# Mutating a nanobody against a pyridoxamine 5'-phosphate oxidase family protein

The target is a pyridoxamine 5'-phosphate oxidase family protein from Propionibacteriaceae.

Target sequence: MGTGHFITLSEEECLELLSTRSAGRLAWTLDDDIELMPVTHQVVGHSLVMRIAPNAPMAHIEVGQRIAFEVDELDEATRTGWDVVAHGTVQSMNSYSDDAAAVAAGAPKLTWAPGVRRNVMTISITSLSGRAVSSDEPDDQ

Starting nanobody, numbered sequentially along the chain: QVQLVESGGGLVQPGRSLRLSCAASGYTGPFIEMAWYRQAPGKQRELVASILLGGRTKYADSVKGRFTISRDNGKNTVYLQMNSLKPEDTAVYYCNVNFGAYWGQGTQVTVSS

The two are predicted to dock like this:
């Protein structure tokens, strides 16, 4: 039998699954196109936090912009898996420098290479949906 | 190479209790679903109880009020507390995770006077 079982996941289950992985796929709009890129993420409360290189395409996403974010785990050998989609709104996009951290630790400014800038994007999750797929029948030994 | 190891089965008298455990290894995150199935001689395997990552449970009607499933996500372990055991609970009990993705080898529970 080739039909799997679908279980609709609750929002709590979806949020928990998002936090078990460190990477997903971020989707956003740019100039009437849909952009899609893999990103690493963290879940903090009901928000997604992503560190973005300043020259990455995602660095142009604006505060207030709507996004979608997807994480999954699919196992073809067992024909099982799950997927979660978060929709959200960008709450902040802040830039940081390693130079600022180094100066705070007391190092002279002139002896440090220019810091690697990091953009930190925070997304407020507005909805979560997800489901799990399992095999049709458990085969015993 | 996910491995499931059941323990806690045995021979007991009616009315007594047993606690089954199933420890999982070889998986890098909590399982979305953990469950116990059982199979008595000459019968089809049936779901006894299941528990989702968020704690949502489901029980077979024949065990409601007597059996309790629980999980420890930090240890990737699922438990089945079986109280007020009856001869009709006699079966091989199988641990299962992720809706049939992985199965243990089973542990025998026998309830007889």
């Amino acid at each position: 039998m080739g039909t799997g079982h679908f279980i609709t996941l609750s929002e709590e289950e979806c949020l928990e699954l998002l936090s078990t992985r460190s990477a997903g796929r971020l989707a956003w709009t740019l100039d009437d196109d849909i952009e899609l890129m893999p990103v690493t993420h963290q879940v903090v409360g009901h928000s997604l936090v992503m560190r973005i290189a300043p020259n990455a395409p995602m660095a142009h996403i604006e505060v207030g912009q709507r996004i979608a974010f997807e994480v999954d785990e699919l196992d073809e050998a067992t024909r099982t898996g799950w997927d979660v989609v978060a929709h959200g709104t960008v709450q902040s996009m802040n830039s940081y420098s390693d130079d600022a951290a180094a100066v705070a630790a007391g190092a002279p400014k002139l002896t440090w290479a220019p810091g690697v800038r990091r953009n930190v994007m925070t997304i407020s999750i507005t909805s979560l949906s997800g489901r799990a797929v399992s095999s049709d029948e458990p085969d015993d030994q | 190479q996910v491995q499931l190891v059941e323990s806690g089965g045995g021979l007991v008298q009616p009315g007594r209790s047993l606690r089954l455990s199933c420890a999982a290894s070889g998986y890098t995150g909590p399982f979305i679903e953990m469950a116990w199935y059982r199979q008595a001689p000459g019968k089809q395997r049936e779901l006894v109880a299941s528990i989702l990552l968020g704690g949502r449970t489901k029980y077979a009607d024949s065990v409601k009020g007597r059996f309790t499933i629980s999980r420890d996500n930090g240890k990737n372990t699922v438990y089945l507390q079986m109280n007020s055991l009856k001869p009709e609970d006699t079966a091989v009990y199988y641990c299962n995770v992720n809706f049939g993705a992985y199965w243990g080898q089973g542990t025998q529970v026998t309830v007889s006077s």

The structures and effects on binding described here are a model's predictions, plausible perhaps, but never measured.

## 1. L53I/G54A

In the binder's CDR2, Leu53 rests against Glu16 and Leu17 of a target helix, while Gly54 only grazes Glu12, Glu13 and Glu16 of that helix. The mutant is predicted to bind far better and becomes the incumbent, the design that later mutants are built on and compared with.

Ile53 keeps the leucine's partners and adds the target's Glu13, and Ala54 lies against Glu12 and Glu13. Both probably improve the fit to the helix, though this comparison cannot divide the credit.

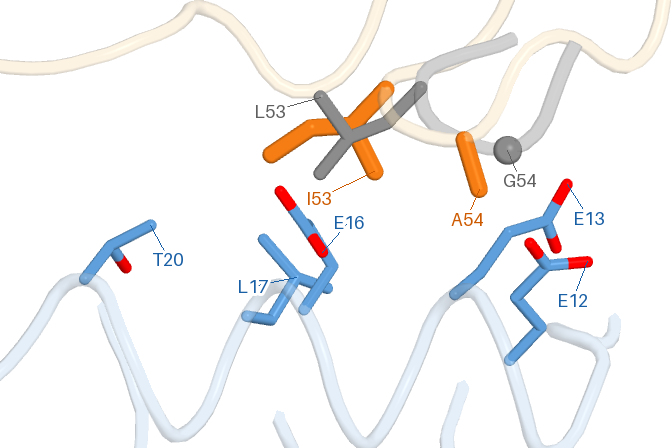
L53I/G54A, with old side chains in gray, new ones in orange, and target residues Glu12, Glu13, Glu16, Leu17 and Thr20 in blue. Here and below, any dashes link polar atoms that lie close in one sampled model; only those that persist from model to model count as bonds in the text.

## 2. I53K/F99Q

The binder's Ile53 covers the target's Glu13, Glu16 and Leu17. Phe99, in CDR3, contacts target residues Ile7, Ala132 and Ser134 and makes a backbone hydrogen bond with Ser135. Predicted affinity falls sharply, so the incumbent stays.

The nanobody moves on the target. Lys53 forms a salt bridge with target Glu73 and Gln99 hydrogen-bonds to Thr80, but Gln99 no longer reaches Ile7 or Ala132. The new polar bonds apparently cannot make up for the lost nonpolar packing.

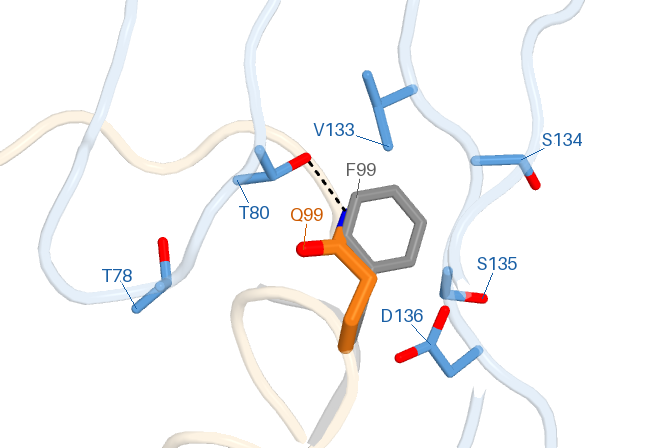
F99Q near target Thr80, Ser134 and Ser135, with the earlier binder overlaid on the mutant's pose.

## 3. A101S

Ala101 of CDR3 touches Thr78 in a target loop. The mutant ranks about level with the incumbent and is not kept.

Ser101 retains that contact and hydrogen-bonds to the target's Thr78 and Thr80. A hydroxyl gives up water to make such bonds, which may explain why they bring no net gain.

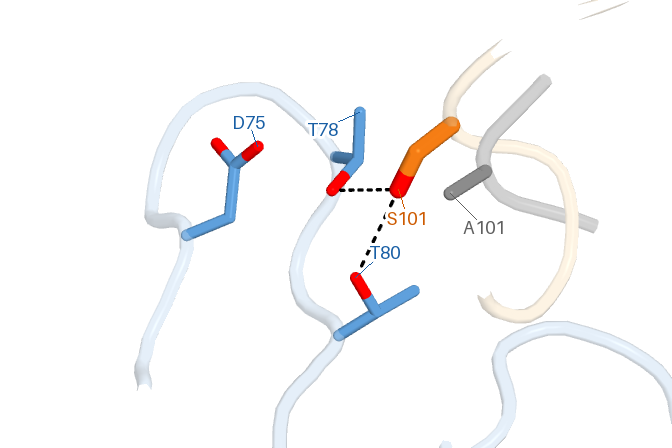
A101S beside target Asp75, Thr78 and Thr80.

## 4. P30I/R56K

Pro30 of CDR1 sits against the target's Thr20. Arg56 of CDR2 forms a salt bridge with target Glu13 and hydrogen-bonds to the backbone of Thr8. The calculation disfavors this pair, and it is dropped.

In an altered pose, Ile30 still touches target Thr20 and adds a backbone hydrogen bond to Glu73. Lys56 touches Glu13 but makes neither of the arginine's bonds. Lysine keeps the charge without the broad, hydrogen-bonding guanidinium group, a plausible cost, although losing proline's rigidity could also matter.

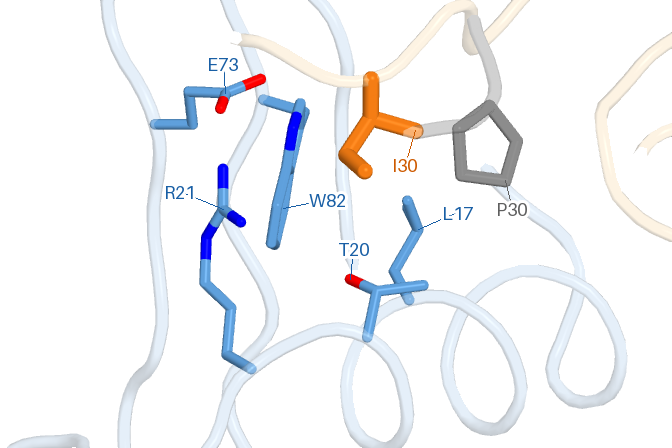
P30I near target Thr20, Arg21 and Glu73, with the earlier binder overlaid on the mutant's pose.

## 5. L52F/N98D

Leu52 of CDR2 contacts the target's Glu13, and Asn98 of CDR3 just brushes target Thr80. The mutant ranks worse, leaving the incumbent in place.

Phe52 extends to the target's Ile7 and Leu9 while keeping Glu13, and Asp98 remains marginal. These contacts do not explain the decline. A new negative charge facing an acidic target may be responsible, but neither mutation is tried alone.

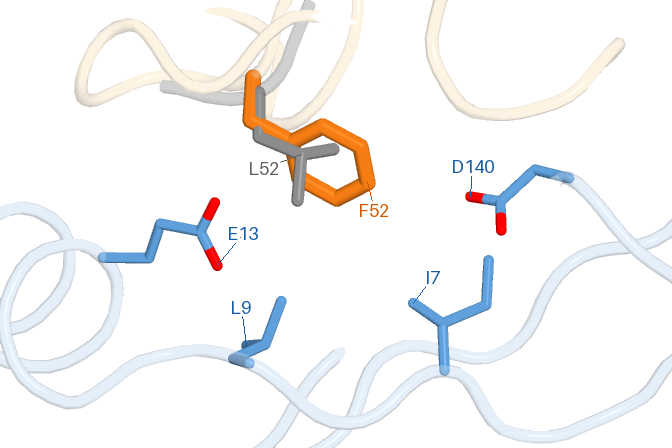
L52F among target Ile7, Leu9 and Glu13.

## 6. A101P

The binder's Ala101, in contact with target Thr78, becomes proline. The modelled interface deteriorates, and alanine stays.

Pro101 still touches Thr78, but its neighbors suffer: binder Phe99 loses target Ala132, and binder Tyr102 loses its hydrogen bond to target Asp75. Proline's constrained backbone probably distorts CDR3.

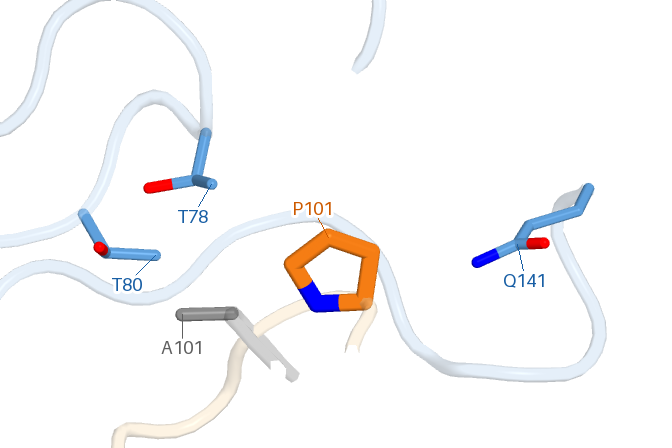
A101P next to target Thr78 and Thr80.

## 7. A54N/F99Y

The binder's Ala54 lies against target Glu12 and Glu13, while its Phe99 meets Ile7, Ala132, Ser134 and the backbone of Ser135. This mutant is predicted to bind much worse and is discarded.

The model cannot place it reliably, so there are no new contacts to interpret. Asparagine might crowd the helix, or tyrosine's hydroxyl might be unwelcome in a largely nonpolar site.

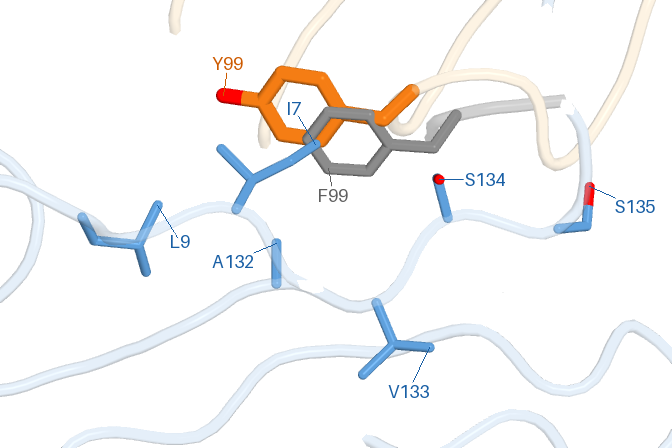
F99Y with target Ile7, Ala132, Ser134 and Ser135.

## 8. I32V/L52Y

Ile32 of CDR1 contacts a hydrophobic patch formed by the target's Leu9, Leu17 and Trp82. The binder's Leu52 touches target Glu13. Predicted affinity rises, and this mutant takes over as the incumbent.

The smaller Val32 still reaches the whole patch, and Tyr52 spans target Leu9 and Glu13. The ring may help by covering more nonpolar surface. Yet Phe52 also reached Leu9 in a mutant that ranked worse, so the hydroxyl or the accompanying mutations may make the difference.

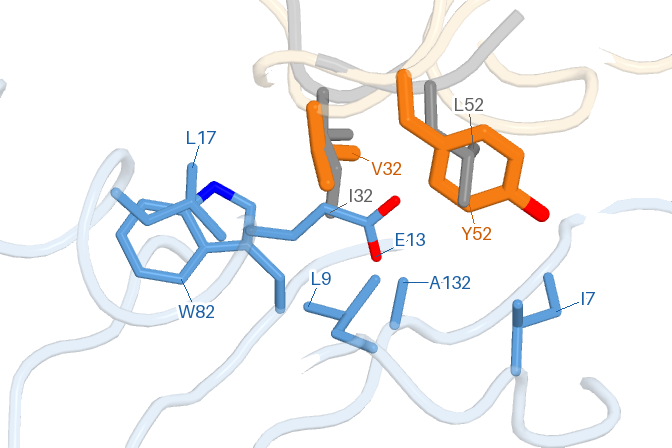
I32V/L52Y with target Leu9, Glu13, Leu17 and Trp82.

## 9. A54P

Proline replaces the binder's Ala54, which rests on target Glu12 and Glu13. The calculation strongly disfavors the change, and it is not adopted.

Pro54 contacts the target's Glu13, Glu16 and Leu17 as the nanobody settles into a different position. Binder Val32 loses target Leu9, and binder Tyr27 loses Glu73. The rigid ring likely prevents CDR2 from meeting the helix as it does with alanine.

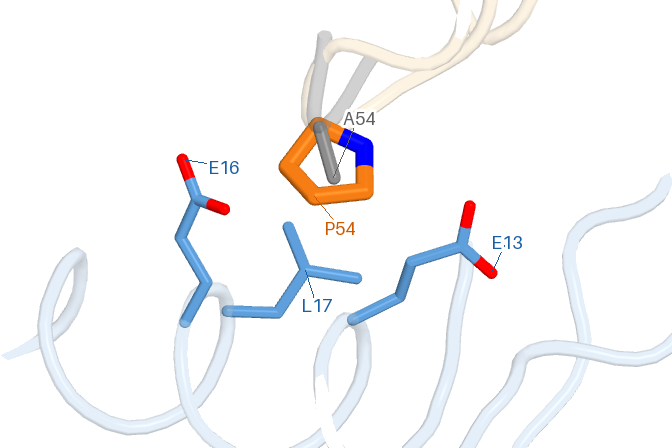
A54P against target Glu13, Glu16 and Leu17, with the earlier binder overlaid on the mutant's pose.

## 10. I53F/F99P

The binder's Ile53 lies along target Glu13, Glu16 and Leu17. Its Phe99 packs against Ile7, Ala132 and Ser134 and bonds to the Ser135 backbone. The mutant ranks far below the incumbent, which is retained.

No trustworthy pose emerges. Phenylalanine may be too bulky against the helix, while proline lacks both the reach of Phe99 and a backbone NH. Either could account for the result.

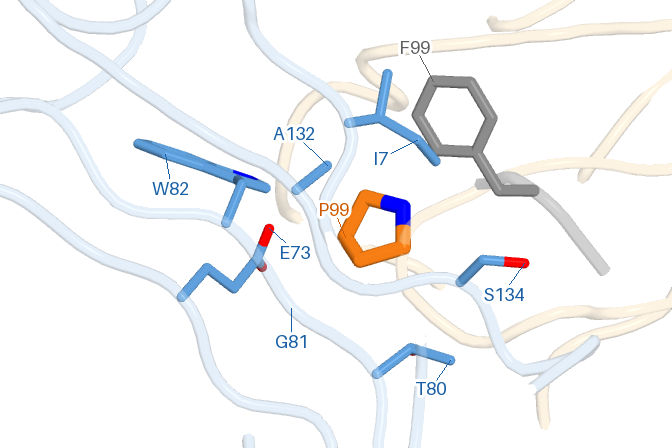
F99P near target Ile7, Ala132 and Ser134, with the mutant overlaid on the earlier design's pose.

## 11. A101L

In the current incumbent, Ala101 touches both Thr78 and Thr80 of the target. With leucine there, the nanobody is predicted to bind worse, so the mutation is set aside.

Leu101 keeps only Thr78. Binder Phe99 also loses its backbone bond to target Ser135, and binder Val32 loses Leu9. Taken with the serine and proline results, this suggests a site for a small residue that leaves the loop undisturbed.

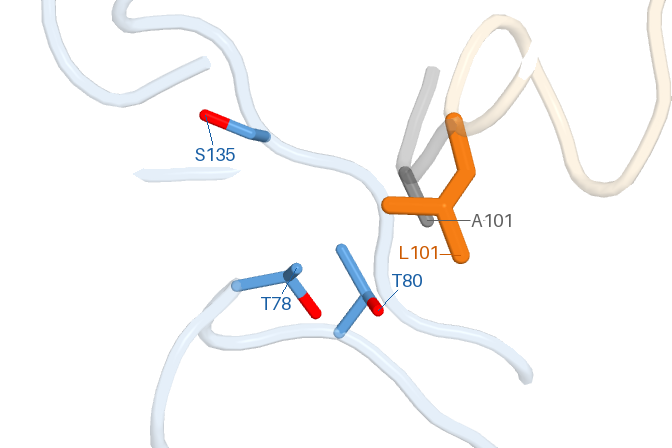
A101L near target Thr78, Thr80 and Ser135.

## 12. Y27L/F99I

Tyr27 of CDR1 packs against and hydrogen-bonds to the target's Glu73. Binder Phe99 contacts target Ile7, Ala132, Ser134 and the Ser135 backbone. Predicted affinity is essentially unchanged, and the incumbent carries on.

Leu27 only skims target Asp75. Ile99 loses Ala132 but preserves the other contacts, and binder Pro30 gains a backbone hydrogen bond to target Arg21. Position 99 thus seems to accept another sizeable hydrophobe, and Tyr27 looks dispensable here, although opposing effects could be cancelling.

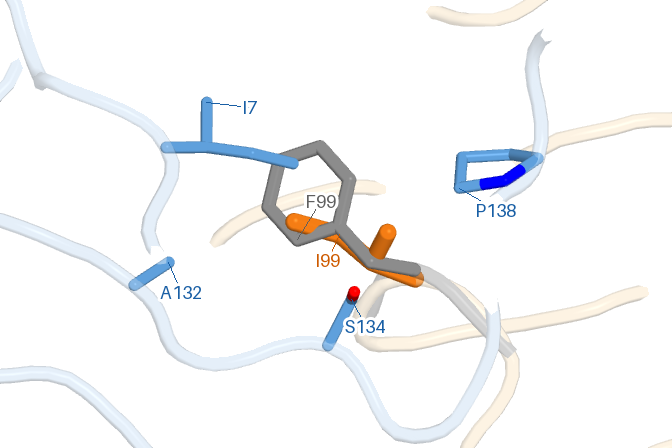
F99I with target Ile7, Ala132 and Ser134.

## 13. Y52N

The binder's Tyr52 bridges target Leu9 and Glu13. With asparagine in its place, the modelled interface deteriorates markedly, and tyrosine is kept.

Asn52 reaches only Glu13. Binder Val32 also loses target Leu9, and binder Arg56 loses its salt bridge to Glu13. A short polar side chain probably neither covers this surface nor supports its neighbors as the larger ring does.

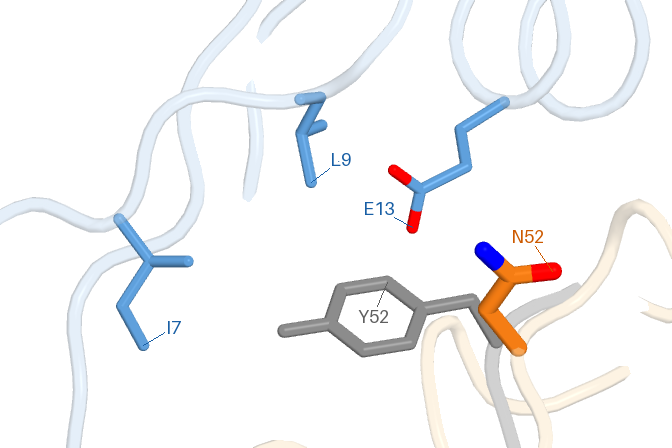
Y52N beside target Ile7, Leu9 and Glu13.

## 14. G29K

Gly29 of CDR1 makes only faint contact with the target's Arg21. The calculation favors the lysine mutant, which becomes the incumbent.

Lys29 forms a salt bridge with target Glu73 and packs against Arg21, despite their like charges. Binder Tyr27 and the backbone of binder Pro30 also gain hydrogen bonds to Arg21, though Tyr27 packs less against Glu73. The new bonds presumably outweigh the repulsion.

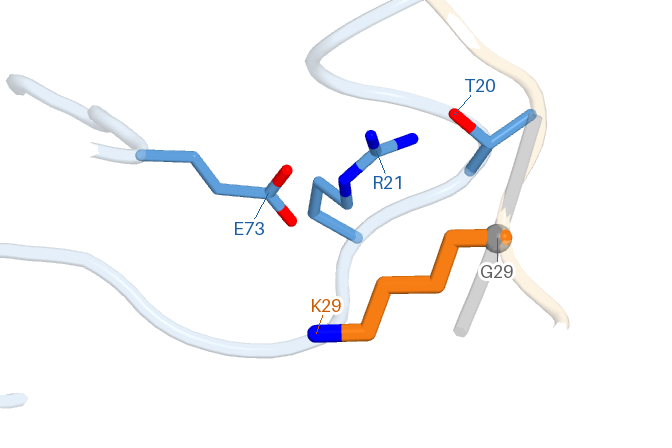
G29K with target Thr20, Arg21 and Glu73.

## 15. P30Y

The binder's Pro30 now rests on target Thr20 and hydrogen-bonds through its backbone to Arg21. The tyrosine mutant ranks worse and is not carried forward.

Tyr30 keeps Thr20, but its backbone and binder Tyr27 both lose their bonds to Arg21. Binder Arg56 regains a bond to the target's Thr8 backbone, apparently too little to compensate. Proline may hold CDR1 in a useful shape, which also fits the result for P30I/R56K.

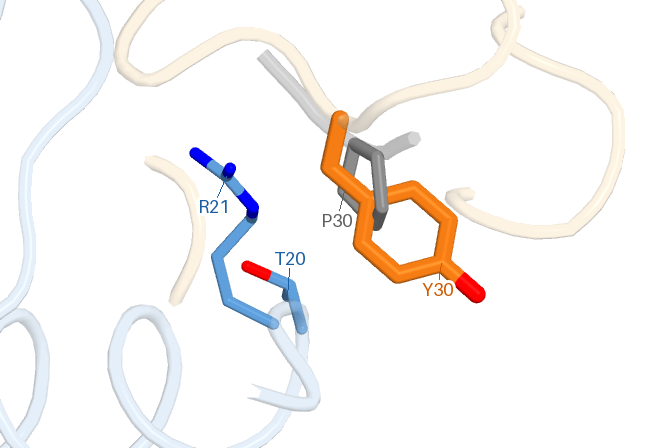
P30Y next to target Thr20 and Arg21.

## 16. F99N/G100P

The binder's Phe99 sits among target Ile7, Ala132 and Ser134 and bonds to the backbone of Ser135, which binder Gly100 scarcely reaches. Predicted affinity falls steeply, so the incumbent stands.

The pose changes. Asn99 merely brushes the target's Ser134 to Glu137, Pro100 lies against Asp136, Glu137 and Pro138, and binder Tyr27 loses its bonds to Arg21 and Glu73. Removing a hydrophobic anchor, stiffening the loop, or both may have dislodged CDR3.

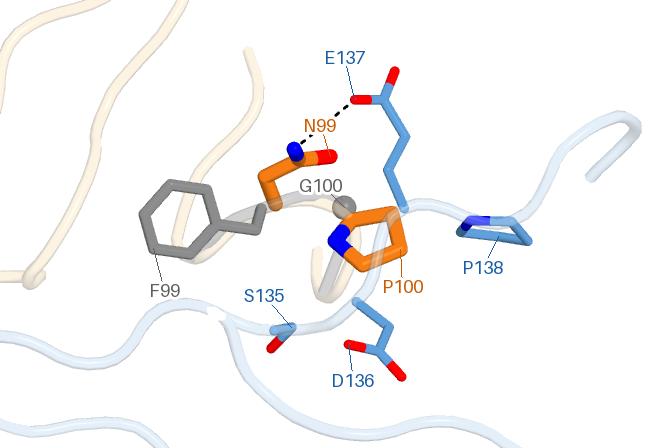
F99N/G100P along target Ser135 to Pro138, with the earlier binder overlaid on the mutant's pose.

## 17. K29E/F99Q

The binder's Lys29 pairs with target Glu73 and leans on Arg21. Its Phe99 contacts target Ile7, Ala132, Ser134 and the Ser135 backbone. The mutant is heavily disfavored by the calculation and is dropped.

Its placement on the target is uncertain. Glu29 could suit the target's Arg21 but would be expected to repel Glu73, and Gln99 again removes a hydrophobic side chain. Their contributions cannot be separated.

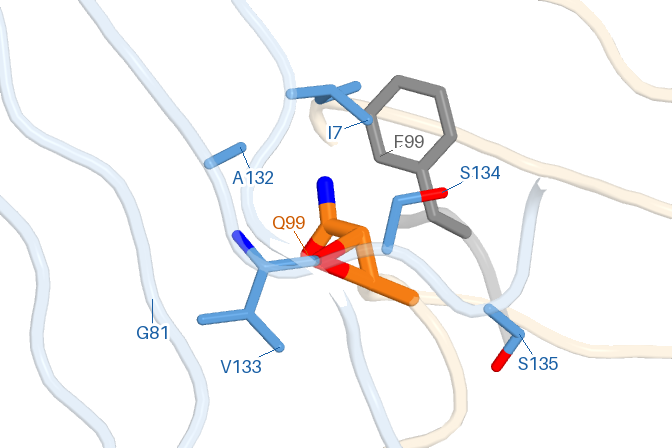
F99Q near target Ile7, Ala132, Ser134 and Ser135.

## 18. I53L

The binder's Ile53, lying against target Glu13, Glu16 and Leu17, reverts to the starting leucine. The mutant is predicted to bind far worse, and isoleucine remains.

Leu53 loses Glu13, and binder Pro30 loses its backbone bond to target Arg21. These isomers are similarly hydrophobic, so shape is the likely cause: isoleucine branches closer to the backbone and seems to fit the helix more snugly. This reversion supports an important role for L53I in the first mutant.

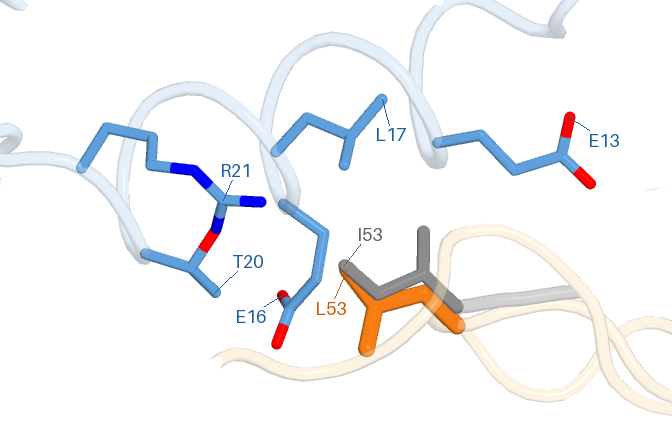
I53L against target Glu13, Glu16 and Leu17.

## What the target wants from a binder

The best design is mutant 14, which carries G29K/I32V/L52Y/L53I/G54A. It has a confidently modelled interface and is predicted to bind far better than the starting nanobody.

Final sequence: QVQLVESGGGLVQPGRSLRLSCAASGYTKPFVEMAWYRQAPGKQRELVASIYIAGRTKYADSVKGRFTISRDNGKNTVYLQMNSLKPEDTAVYYCNVNFGAYWGQGTQVTVSS

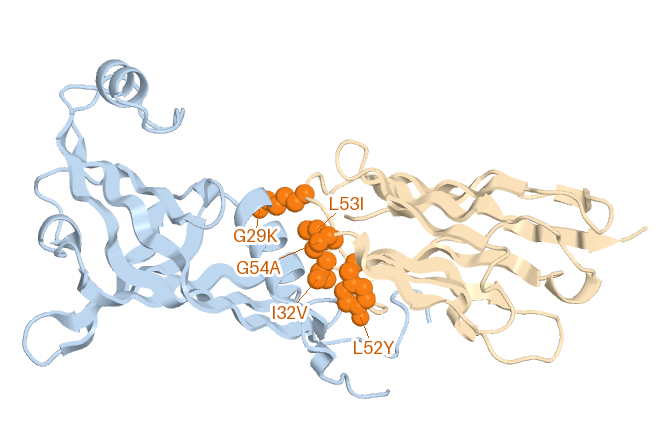
The whole final complex, with the target in pale blue, the binder in pale orange, and side chains that differ from the start as orange spheres.

The predictions favor a close fit between CDR2 and the target helix. Single mutations point to isoleucine at binder position 53, alanine over proline at 54, and tyrosine over asparagine at 52, where the ring covers target Leu9 and Glu13. Binder Arg56 adds a salt bridge to Glu13, and Val32 supplies a compact hydrophobe for the target's Leu9, Leu17 and Trp82, though neither is varied alone.

In CDR1, the calculation favors Lys29 to pair with target Glu73, and Pro30 to sit against Thr20 and Arg21. In CDR3, it appears to favor phenylalanine or isoleucine at 99 against target Ile7 and Ser134, although every change there comes with a second mutation. Position 101 suits alanine or serine beside target Thr78 and Thr80. Binder Tyr102 and Trp103, never mutated, contact target Asp75 and Pro138 respectively.

The predictions argue against leucine at binder position 53, proline at 54 or 101, bulky replacements at 30 or 101, and probably polar side chains at 99. Extra hydrogen bonds or salt bridges are not favored for their own sake: they appear to help when the surrounding packing and the overall pose are preserved.